# Mutational analysis of an antibody Fv against an Actinomycetes carrier domain-containing protein

The target is a carrier domain-containing protein from Actinomycetes.

Target sequence: MTSTQSTHSEVFTVVREVVSDILPEVTDIPGHKHLKDLGADSVDRVEIILALMDHFGVQAPMSDFSAVPDVDRLVAFLAERSTR

Starting Fv, numbered sequentially along each chain: VH: QVQLTESGPGLVAPSQSLSITCTVSGFPFYISELHWVRQPPGKGLEWLVVIMSIGTAHYNSALKSRLSISKDNSKSQVFLKMNSLQTDDTAMYYCARLARMGYWGQGTTLTVSS VL: DIELTQSPATLSVTPGDSVSLSCRASQSVDNLLHWYQQKSHESPRLLIKYASYRLSGIPSRFSGSGSGTDFTLSINSVETEDFGMYFCQQMYSSHKTFGGGTKLEIK

Predicted complex (target, then binder):
Amino acid sequence: MTSTQSTHSEVFTVVREVVSDILPEVTDIPGHKHLKDLGADSVDRVEIILALMDHFGVQAPMSDFSAVPDVDRLVAFLAERSTR
Amino acid sequence: QVQLTESGPGLVAPSQSLSITCTVSGFPFYISELHWVRQPPGKGLEWLVVIMSIGTAHYNSALKSRLSISKDNSKSQVFLKMNSLQTDDTAMYYCARLARMGYWGQGTTLTVSS
Amino acid sequence: DIELTQSPATLSVTPGDSVSLSCRASQSVDNLLHWYQQKSHESPRLLIKYASYRLSGIPSRFSGSGSGTDFTLSINSVETEDFGMYFCQQMYSSHKTFGGGTKLEIK
């Protein structure tokens, strides 16, 4: 079953769109960087995460995201918990 | 350039139905939640409904039996319907993206009068 | 439903005065409280989100504070363009609620 690879790619596409919407000056979103390293302040990060949880139907406390070190792991976190 | 534009019938008789459309440009529509908010003349803001990016909706419970919302991602449009209009439904109706930057349309006026 | 009570209903001030507008929630909304300005015949304009985060382009004389149930919008040295209505809004629950508003008017 290749659903994990397909799911990762689909989730990353949405993450890129949400990040670009909130941080329009960011044109490249490398998976190895944390959102703060892309220029996201604490409010930007909250808004990105809330939008992604809404989109993927993820129900998790914001604190679960505090240990997520970069975009690749954010994508994996969402893919594992997505109800959509 | 972000733009939300509402269009509707303007004047409607009591007991009829409202259909209004919000057309969106300047932000990625398919990942956005969109809200409808109304404001009766000289009064405050009343939240009506949100349609989430995936198409599910949450309604103001007092109005839920009369409201429905839908969207068309290919046209970047959100549609609000309200049944059984009464004179106290007279208001400015706004389409808005309330999170993030708080984008609002200019609104469309609905007058419900016999 | 979470009720938001704004006070006072009206503030009459002279340009240059500093004012505080209050918004009290019937239950905790954490910091998920936003402030809007609405001038006559205009759409609402978001000033402050998450209780204290001032949006880009909003003058620094606007500031927000509070968490939980008690929130304040402060305007230091009111200018003539600041007169209008101010609404608070909570984004904590799925039923988004607005306060009844505070009118800021010239004395």

All structures and outcomes described here are computed predictions, not measurements.

## Variant 1

With VH methionine 52 changed to leucine, the predicted interaction with the target is essentially unaffected. Both side chains rest against target Asp54, suggesting that either supplies enough bulk. The starting design remains the running best.

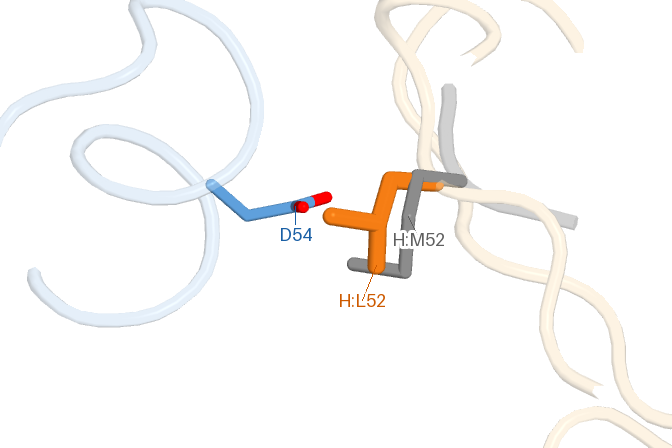
VH methionine 52 (gray) to leucine (orange), beside target Asp54 (blue). Each close-up shows one of several predicted models, with close polar atoms joined by dashes; the text goes by what most predictions agree on, which may be fewer bonds.

## Variant 2

Modelled with the target, a variant combining VH isoleucine 54 to threonine, VL tyrosine 50 to leucine and VL tyrosine 53 to leucine appears a far weaker binder. It cannot be placed reliably. The original tyrosines flank target Val43 and hydrogen-bond to target Glu47 and Asp41, respectively, while VH Ile54 meets target His55 and Arg84. Leucine cannot supply those hydrogen bonds, which may explain part of the loss.

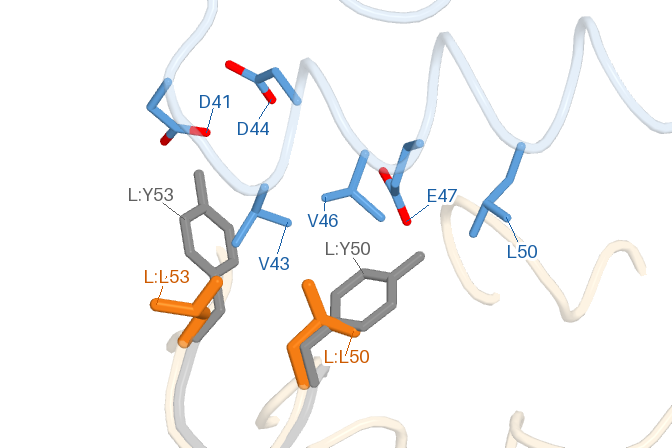
VL tyrosines 50 and 53 to leucine, overlaid on the earlier pose near target Asp41, Val43 and Glu47.

## Variant 3

Mutating VL tyrosine 50 to serine lowers predicted affinity below the running best. The new pose is uncertain. Serine keeps a hydroxyl but is probably too short to reach target Glu47 or cover target Val43 as the ring does.

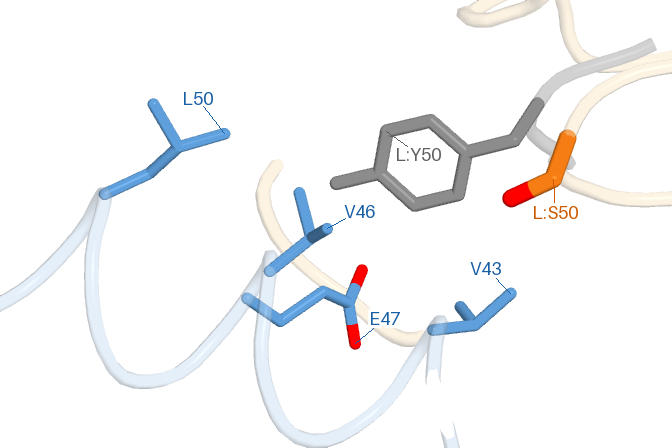
VL tyrosine 50 to serine, overlaid on the earlier pose near target Val43 and Glu47.

## Variant 4

For VH isoleucine 31 to leucine, VH alanine 99 to glycine and VL tyrosine 50 to asparagine, the computed change in binding is a large decrease. No dependable complex emerges. Besides removing the tyrosine ring, the mutations reshape a side chain lying against target Glu17, Val18 and His55, and may loosen CDR-H3 where it grazes target Glu47.

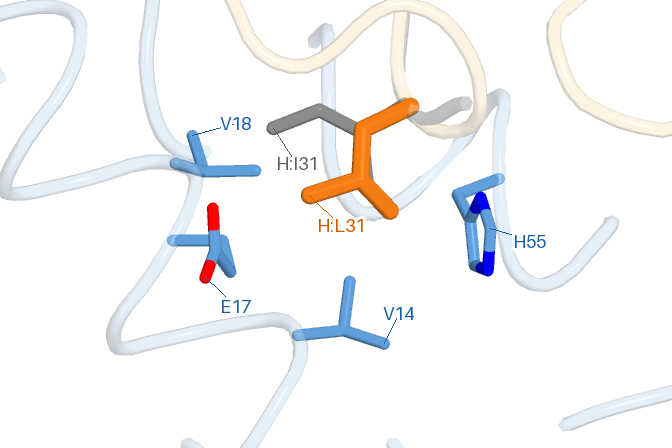
VH isoleucine 31 to leucine, overlaid on the earlier pose near target Glu17, Val18 and His55.

## Variant 5

Should VL tyrosine 50 to asparagine be adopted alone, the target is expected to be held more weakly. The pose is unresolved, but a small amide seems a poor substitute for a ring spanning target Val43 and Glu47. The loss is smaller than in variant 4, implying that one or both VH mutations there add a cost.

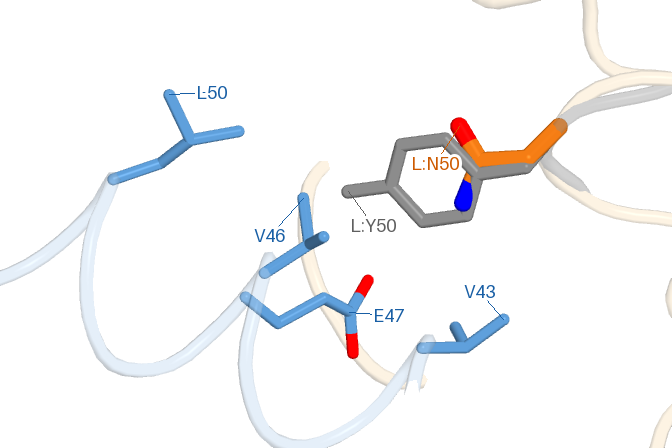
VL tyrosine 50 to asparagine, overlaid on the earlier pose near target Val43 and Glu47.

## Variant 6

The combination of VH isoleucine 54 to leucine, VH arginine 100 to proline and VL tyrosine 53 to phenylalanine counts as a predicted loss for binding. Its geometry is uncertain. In the running best, VH Arg100 of CDR-H3 forms a salt bridge with target Asp21, leans on target Ile22 and makes a backbone hydrogen bond to target Glu47. Proline lacks both the charge and a backbone NH, and phenylalanine lacks the hydroxyl that bonds to target Asp41. Any of the three mutations could contribute.

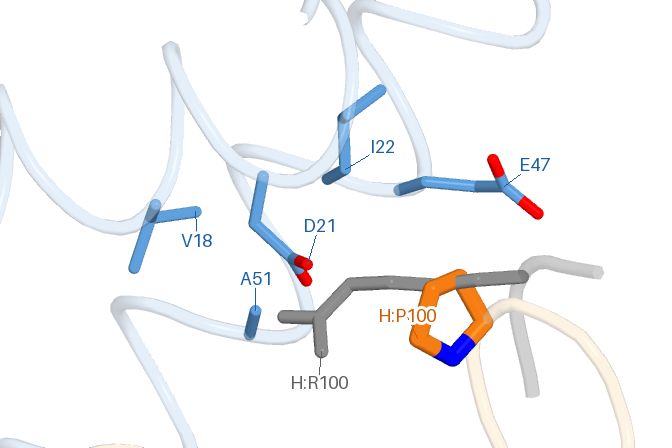
VH arginine 100 to proline, with target Asp21, Ile22 and Glu47.

## Variant 7

When VH phenylalanine 27 is changed to proline, the predicted interaction suffers. This CDR-H1 residue only brushes target Asp21, and the variant has no trustworthy pose, so contacts do not explain the result. Proline may distort the loop.

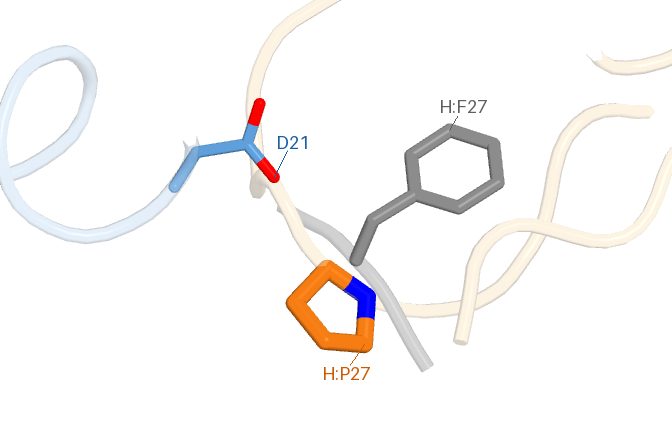
VH phenylalanine 27 to proline, with target Asp21.

## Variant 8

In the modelled complex, VH proline 28 to serine, VL leucine 32 to phenylalanine and VL histidine 95 to valine together appear to give a far stronger binder. Where VH Pro28 lies against target Asp21, serine hydrogen-bonds to target Glu17. VH Ile31 gains contact with target Asp21, while VH Tyr30 and Ile54 lose contact with target Glu17 and His55, respectively.

The new hydrogen bond is a plausible contributor. Neither VL position touches the target steadily, but either could act indirectly. This variant becomes the running best.

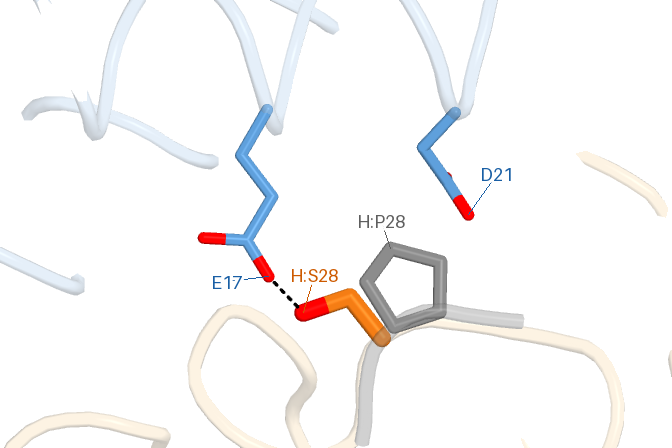
VH proline 28 to serine, with target Glu17 and Asp21.

## Variant 9

With VH isoleucine 54 to valine, VH arginine 100 to tyrosine and VL tyrosine 53 to asparagine, predicted affinity falls far below the running best. VH Tyr100 still meets target Ile22 and Glu47 but cannot form the salt bridge to target Asp21, which also loses contact with VH Ile31. VL Asn53 stays against target Val43 without bonding to target Asp41, and VH Val54 touches target His55 as well as Arg84. Since most packing survives, the missing polar interactions are the likelier cause.

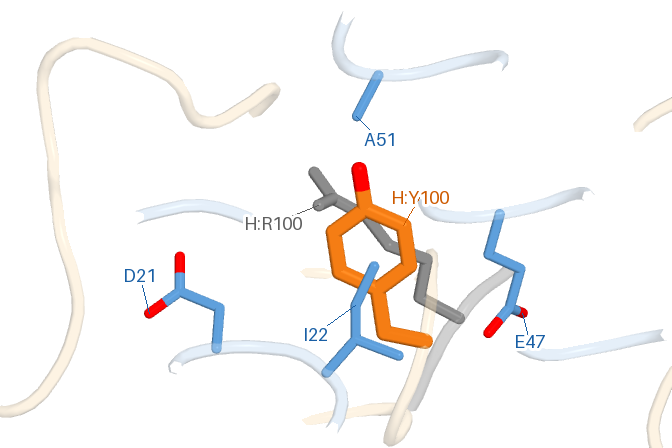
VH arginine 100 to tyrosine, with target Asp21, Ile22 and Glu47.

## Variant 10

For VH serine 28 to arginine, VH arginine 100 to lysine and VL tyrosine 50 to arginine, computed binding shows a large decrease. The replaced residues engage target Glu17, Asp21 and Glu47, and their successors cannot be placed with confidence. Extra positive charge seemingly does not replace a good fit, even on this acidic surface.

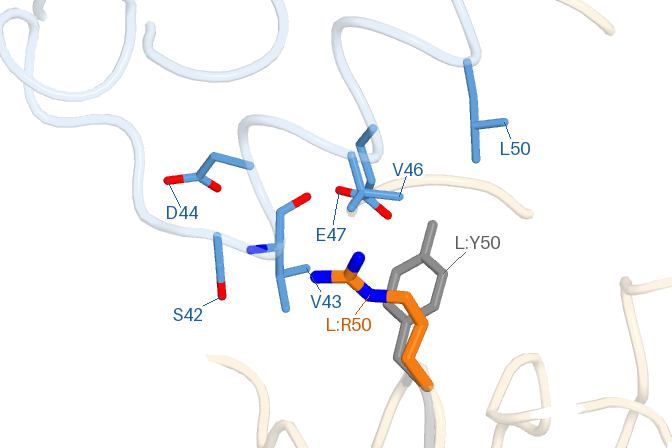
VL tyrosine 50 to arginine, overlaid on the earlier pose near target Val43, Asp44 and Glu47.

## Variant 11

If VH isoleucine 54 to glycine is adopted, the target is predicted to be held more tightly. Isoleucine presses against target Arg84, whereas glycine only skims target Asp54, His55 and Arg84. Reduced contact does not itself explain a gain, but glycine may relieve crowding or let CDR-H2 turn more easily. This variant becomes the running best.

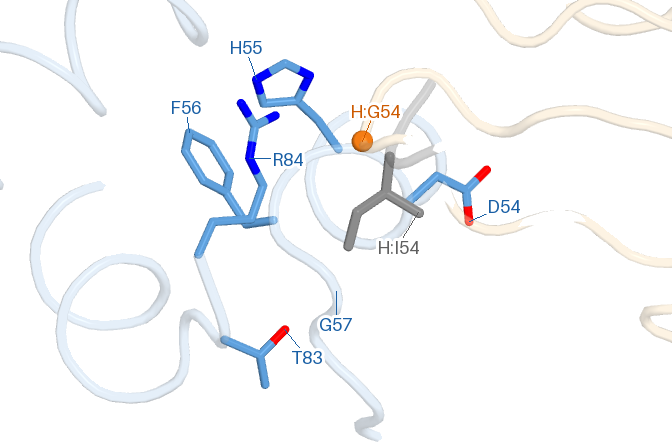
VH isoleucine 54 to glycine, with target Asp54, His55 and Arg84.

## Variant 12

Together, VH arginine 100 to tyrosine, VL phenylalanine 32 to valine and VL tyrosine 53 to histidine rate as a large predicted setback for binding. VH Tyr100 adds contact with target Ala51 but forfeits the salt bridge to target Asp21. VL His53 preserves the hydrogen bond to target Asp41, while VL Val32 gives up a marginal contact with target Leu50. VH Ile31 also parts from target Asp21, and VL Tyr50 no longer bonds to target Glu47. The parallel with variant 9 implicates the arginine without isolating it.

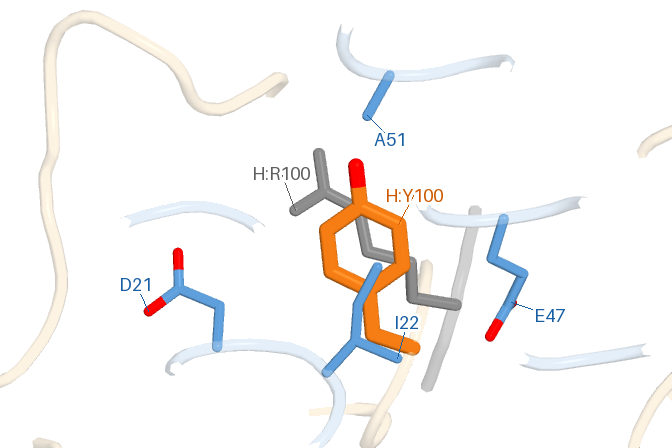
VH arginine 100 to tyrosine, with target Asp21, Glu47 and Ala51.

## Variant 13

On changing VH glutamate 33 to tyrosine, the predicted interaction suffers greatly. The glutamate sits near the like-charged target Asp54, so its removal might seem helpful, yet no reliable pose results. The contacts do not explain this. The ring may be too bulky, or the glutamate may support neighbouring loops.

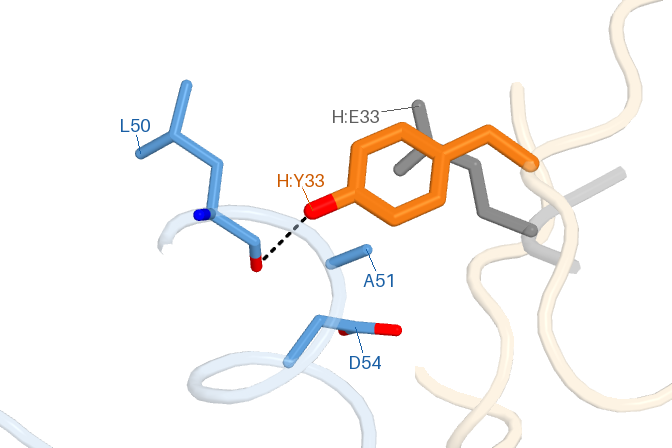
VH glutamate 33 to tyrosine, with target Leu50, Ala51 and Asp54.

## Variant 14

Modelled with VH phenylalanine 27 to valine, VH serine 28 to arginine and VH isoleucine 31 to glycine, the Fv appears a much weaker binder. Its placement is uncertain. CDR-H1 loses both the hydroxyl that bonds to target Glu17 and the branched side chain covering target Glu17, Val18 and Asp21, and may also change shape.

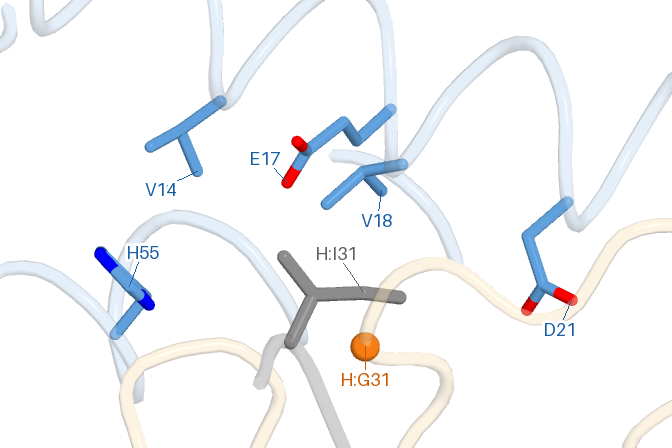
VH isoleucine 31 to glycine, with target Glu17, Val18 and Asp21.

## Variant 15

Combining VH isoleucine 31 to methionine, VH glycine 54 to proline and VH arginine 100 to tyrosine drops expected affinity far below the running best. The new contacts cannot be assigned. Two residues that meet target Asp21 change at once, and proline may stiffen CDR-H2 where glycine allows it to flex.

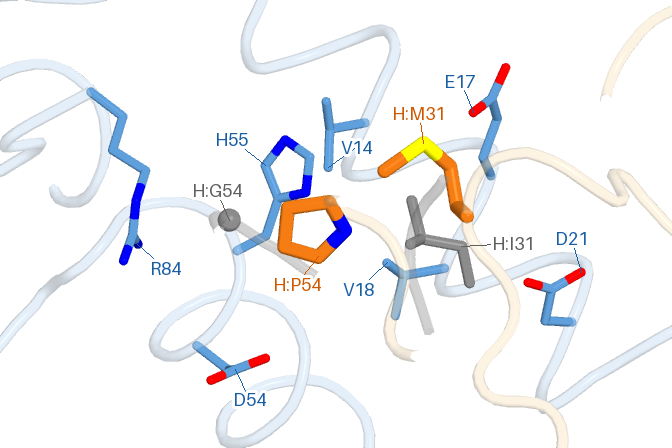
VH isoleucine 31 to methionine and glycine 54 to proline, with target Val18, Asp21, His55 and Arg84.

## Variant 16

For VH methionine 52 to leucine, VH alanine 99 to serine and VL arginine 54 to serine, the computed change in binding is an increase. The contacts offer no explanation: VH Leu52 still lies against target Asp54, VH Ser99 still only grazes target Glu47, and VL position 54 makes no lasting contact. The leucine alone is neutral in variant 1, hinting at a role for the other mutations or the changed background. This variant becomes the running best.

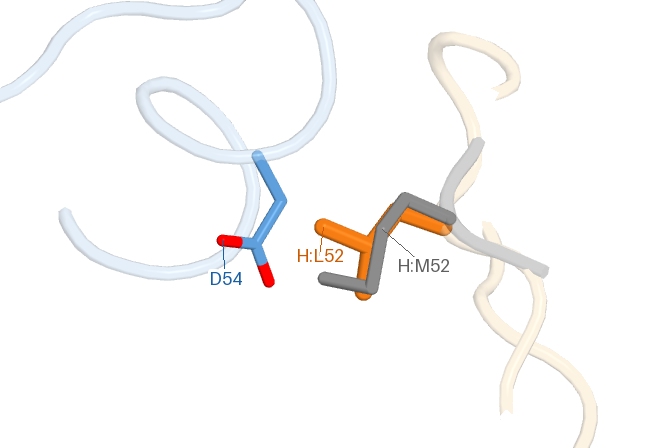
VH methionine 52 to leucine, with target Asp54.

## Variant 17

Should VL tyrosine 50 to aspartate be adopted, the target is expected to be held far more weakly. The tyrosine now covers target Val43, Val46 and Glu47, and hydrogen-bonds to that glutamate. The variant yields no credible pose, plausibly because aspartate both removes the ring and brings a negative charge toward target Glu47.

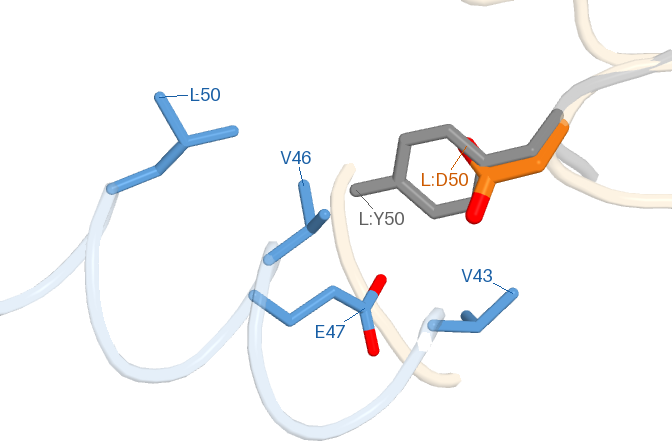
VL tyrosine 50 to aspartate, overlaid on the earlier pose near target Val43, Val46 and Glu47.

## Final design and target preferences

Variant 16 is the overall best, with predicted binding far stronger than at the start. It carries the mutations of variants 8, 11 and 16, giving VH Ser28, Leu52, Gly54 and Ser99, and VL Phe32, Ser54 and Val95.

Final sequence: VH: QVQLTESGPGLVAPSQSLSITCTVSGFSFYISELHWVRQPPGKGLEWLVVILSGGTAHYNSALKSRLSISKDNSKSQVFLKMNSLQTDDTAMYYCARLSRMGYWGQGTTLTVSS VL: DIELTQSPATLSVTPGDSVSLSCRASQSVDNFLHWYQQKSHESPRLLIKYASYSLSGIPSRFSGSGSGTDFTLSINSVETEDFGMYFCQQMYSSVKTFGGGTKLEIK

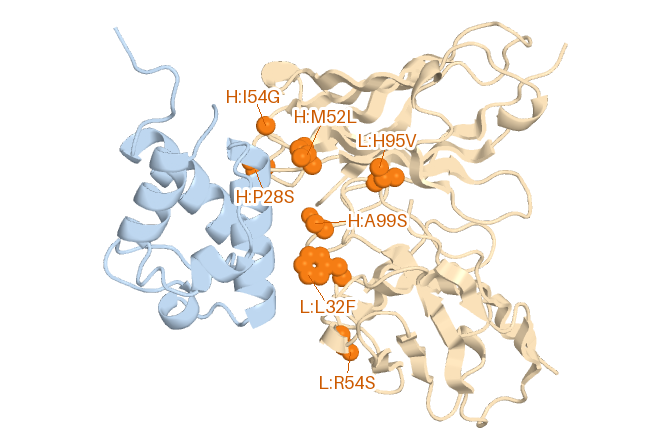
The final complex, with the target pale blue, the binder pale orange and side chains that differ from the start as orange spheres.

The predictions favor a binder that meets the target's carboxylates with well-placed charges and hydroxyls while covering the adjacent nonpolar side chains. In the confidently modelled final interface, VH Arg97 and Arg100 pair with target Asp21, and VL Lys49 pairs with target Glu47. VH Ser28, VL Tyr50 and VL Tyr53 hydrogen-bond to target Glu17, Glu47 and Asp41, respectively. Both tyrosine rings cover target Val43, and the branched VH Ile31 covers target Val18. The case for tyrosine at VL 50 is the most direct, since every single replacement tried weakens predicted binding.

In CDR-H2, the predictions accept methionine or leucine at VH 52 and prefer glycine to isoleucine at VH 54. That glycine ultimately makes a backbone hydrogen bond to target Arg84, while VH Tyr30 and Ser53 bond to target His55.

The predictions disfavor small polar or, especially, acidic residues at VL 50, proline at VH 27 and tyrosine at VH 33. They also argue against replacing VH Ile31, VH Arg100 or VL Tyr53, or adding arginines merely to match the target's charge, although that evidence comes only from combined mutations.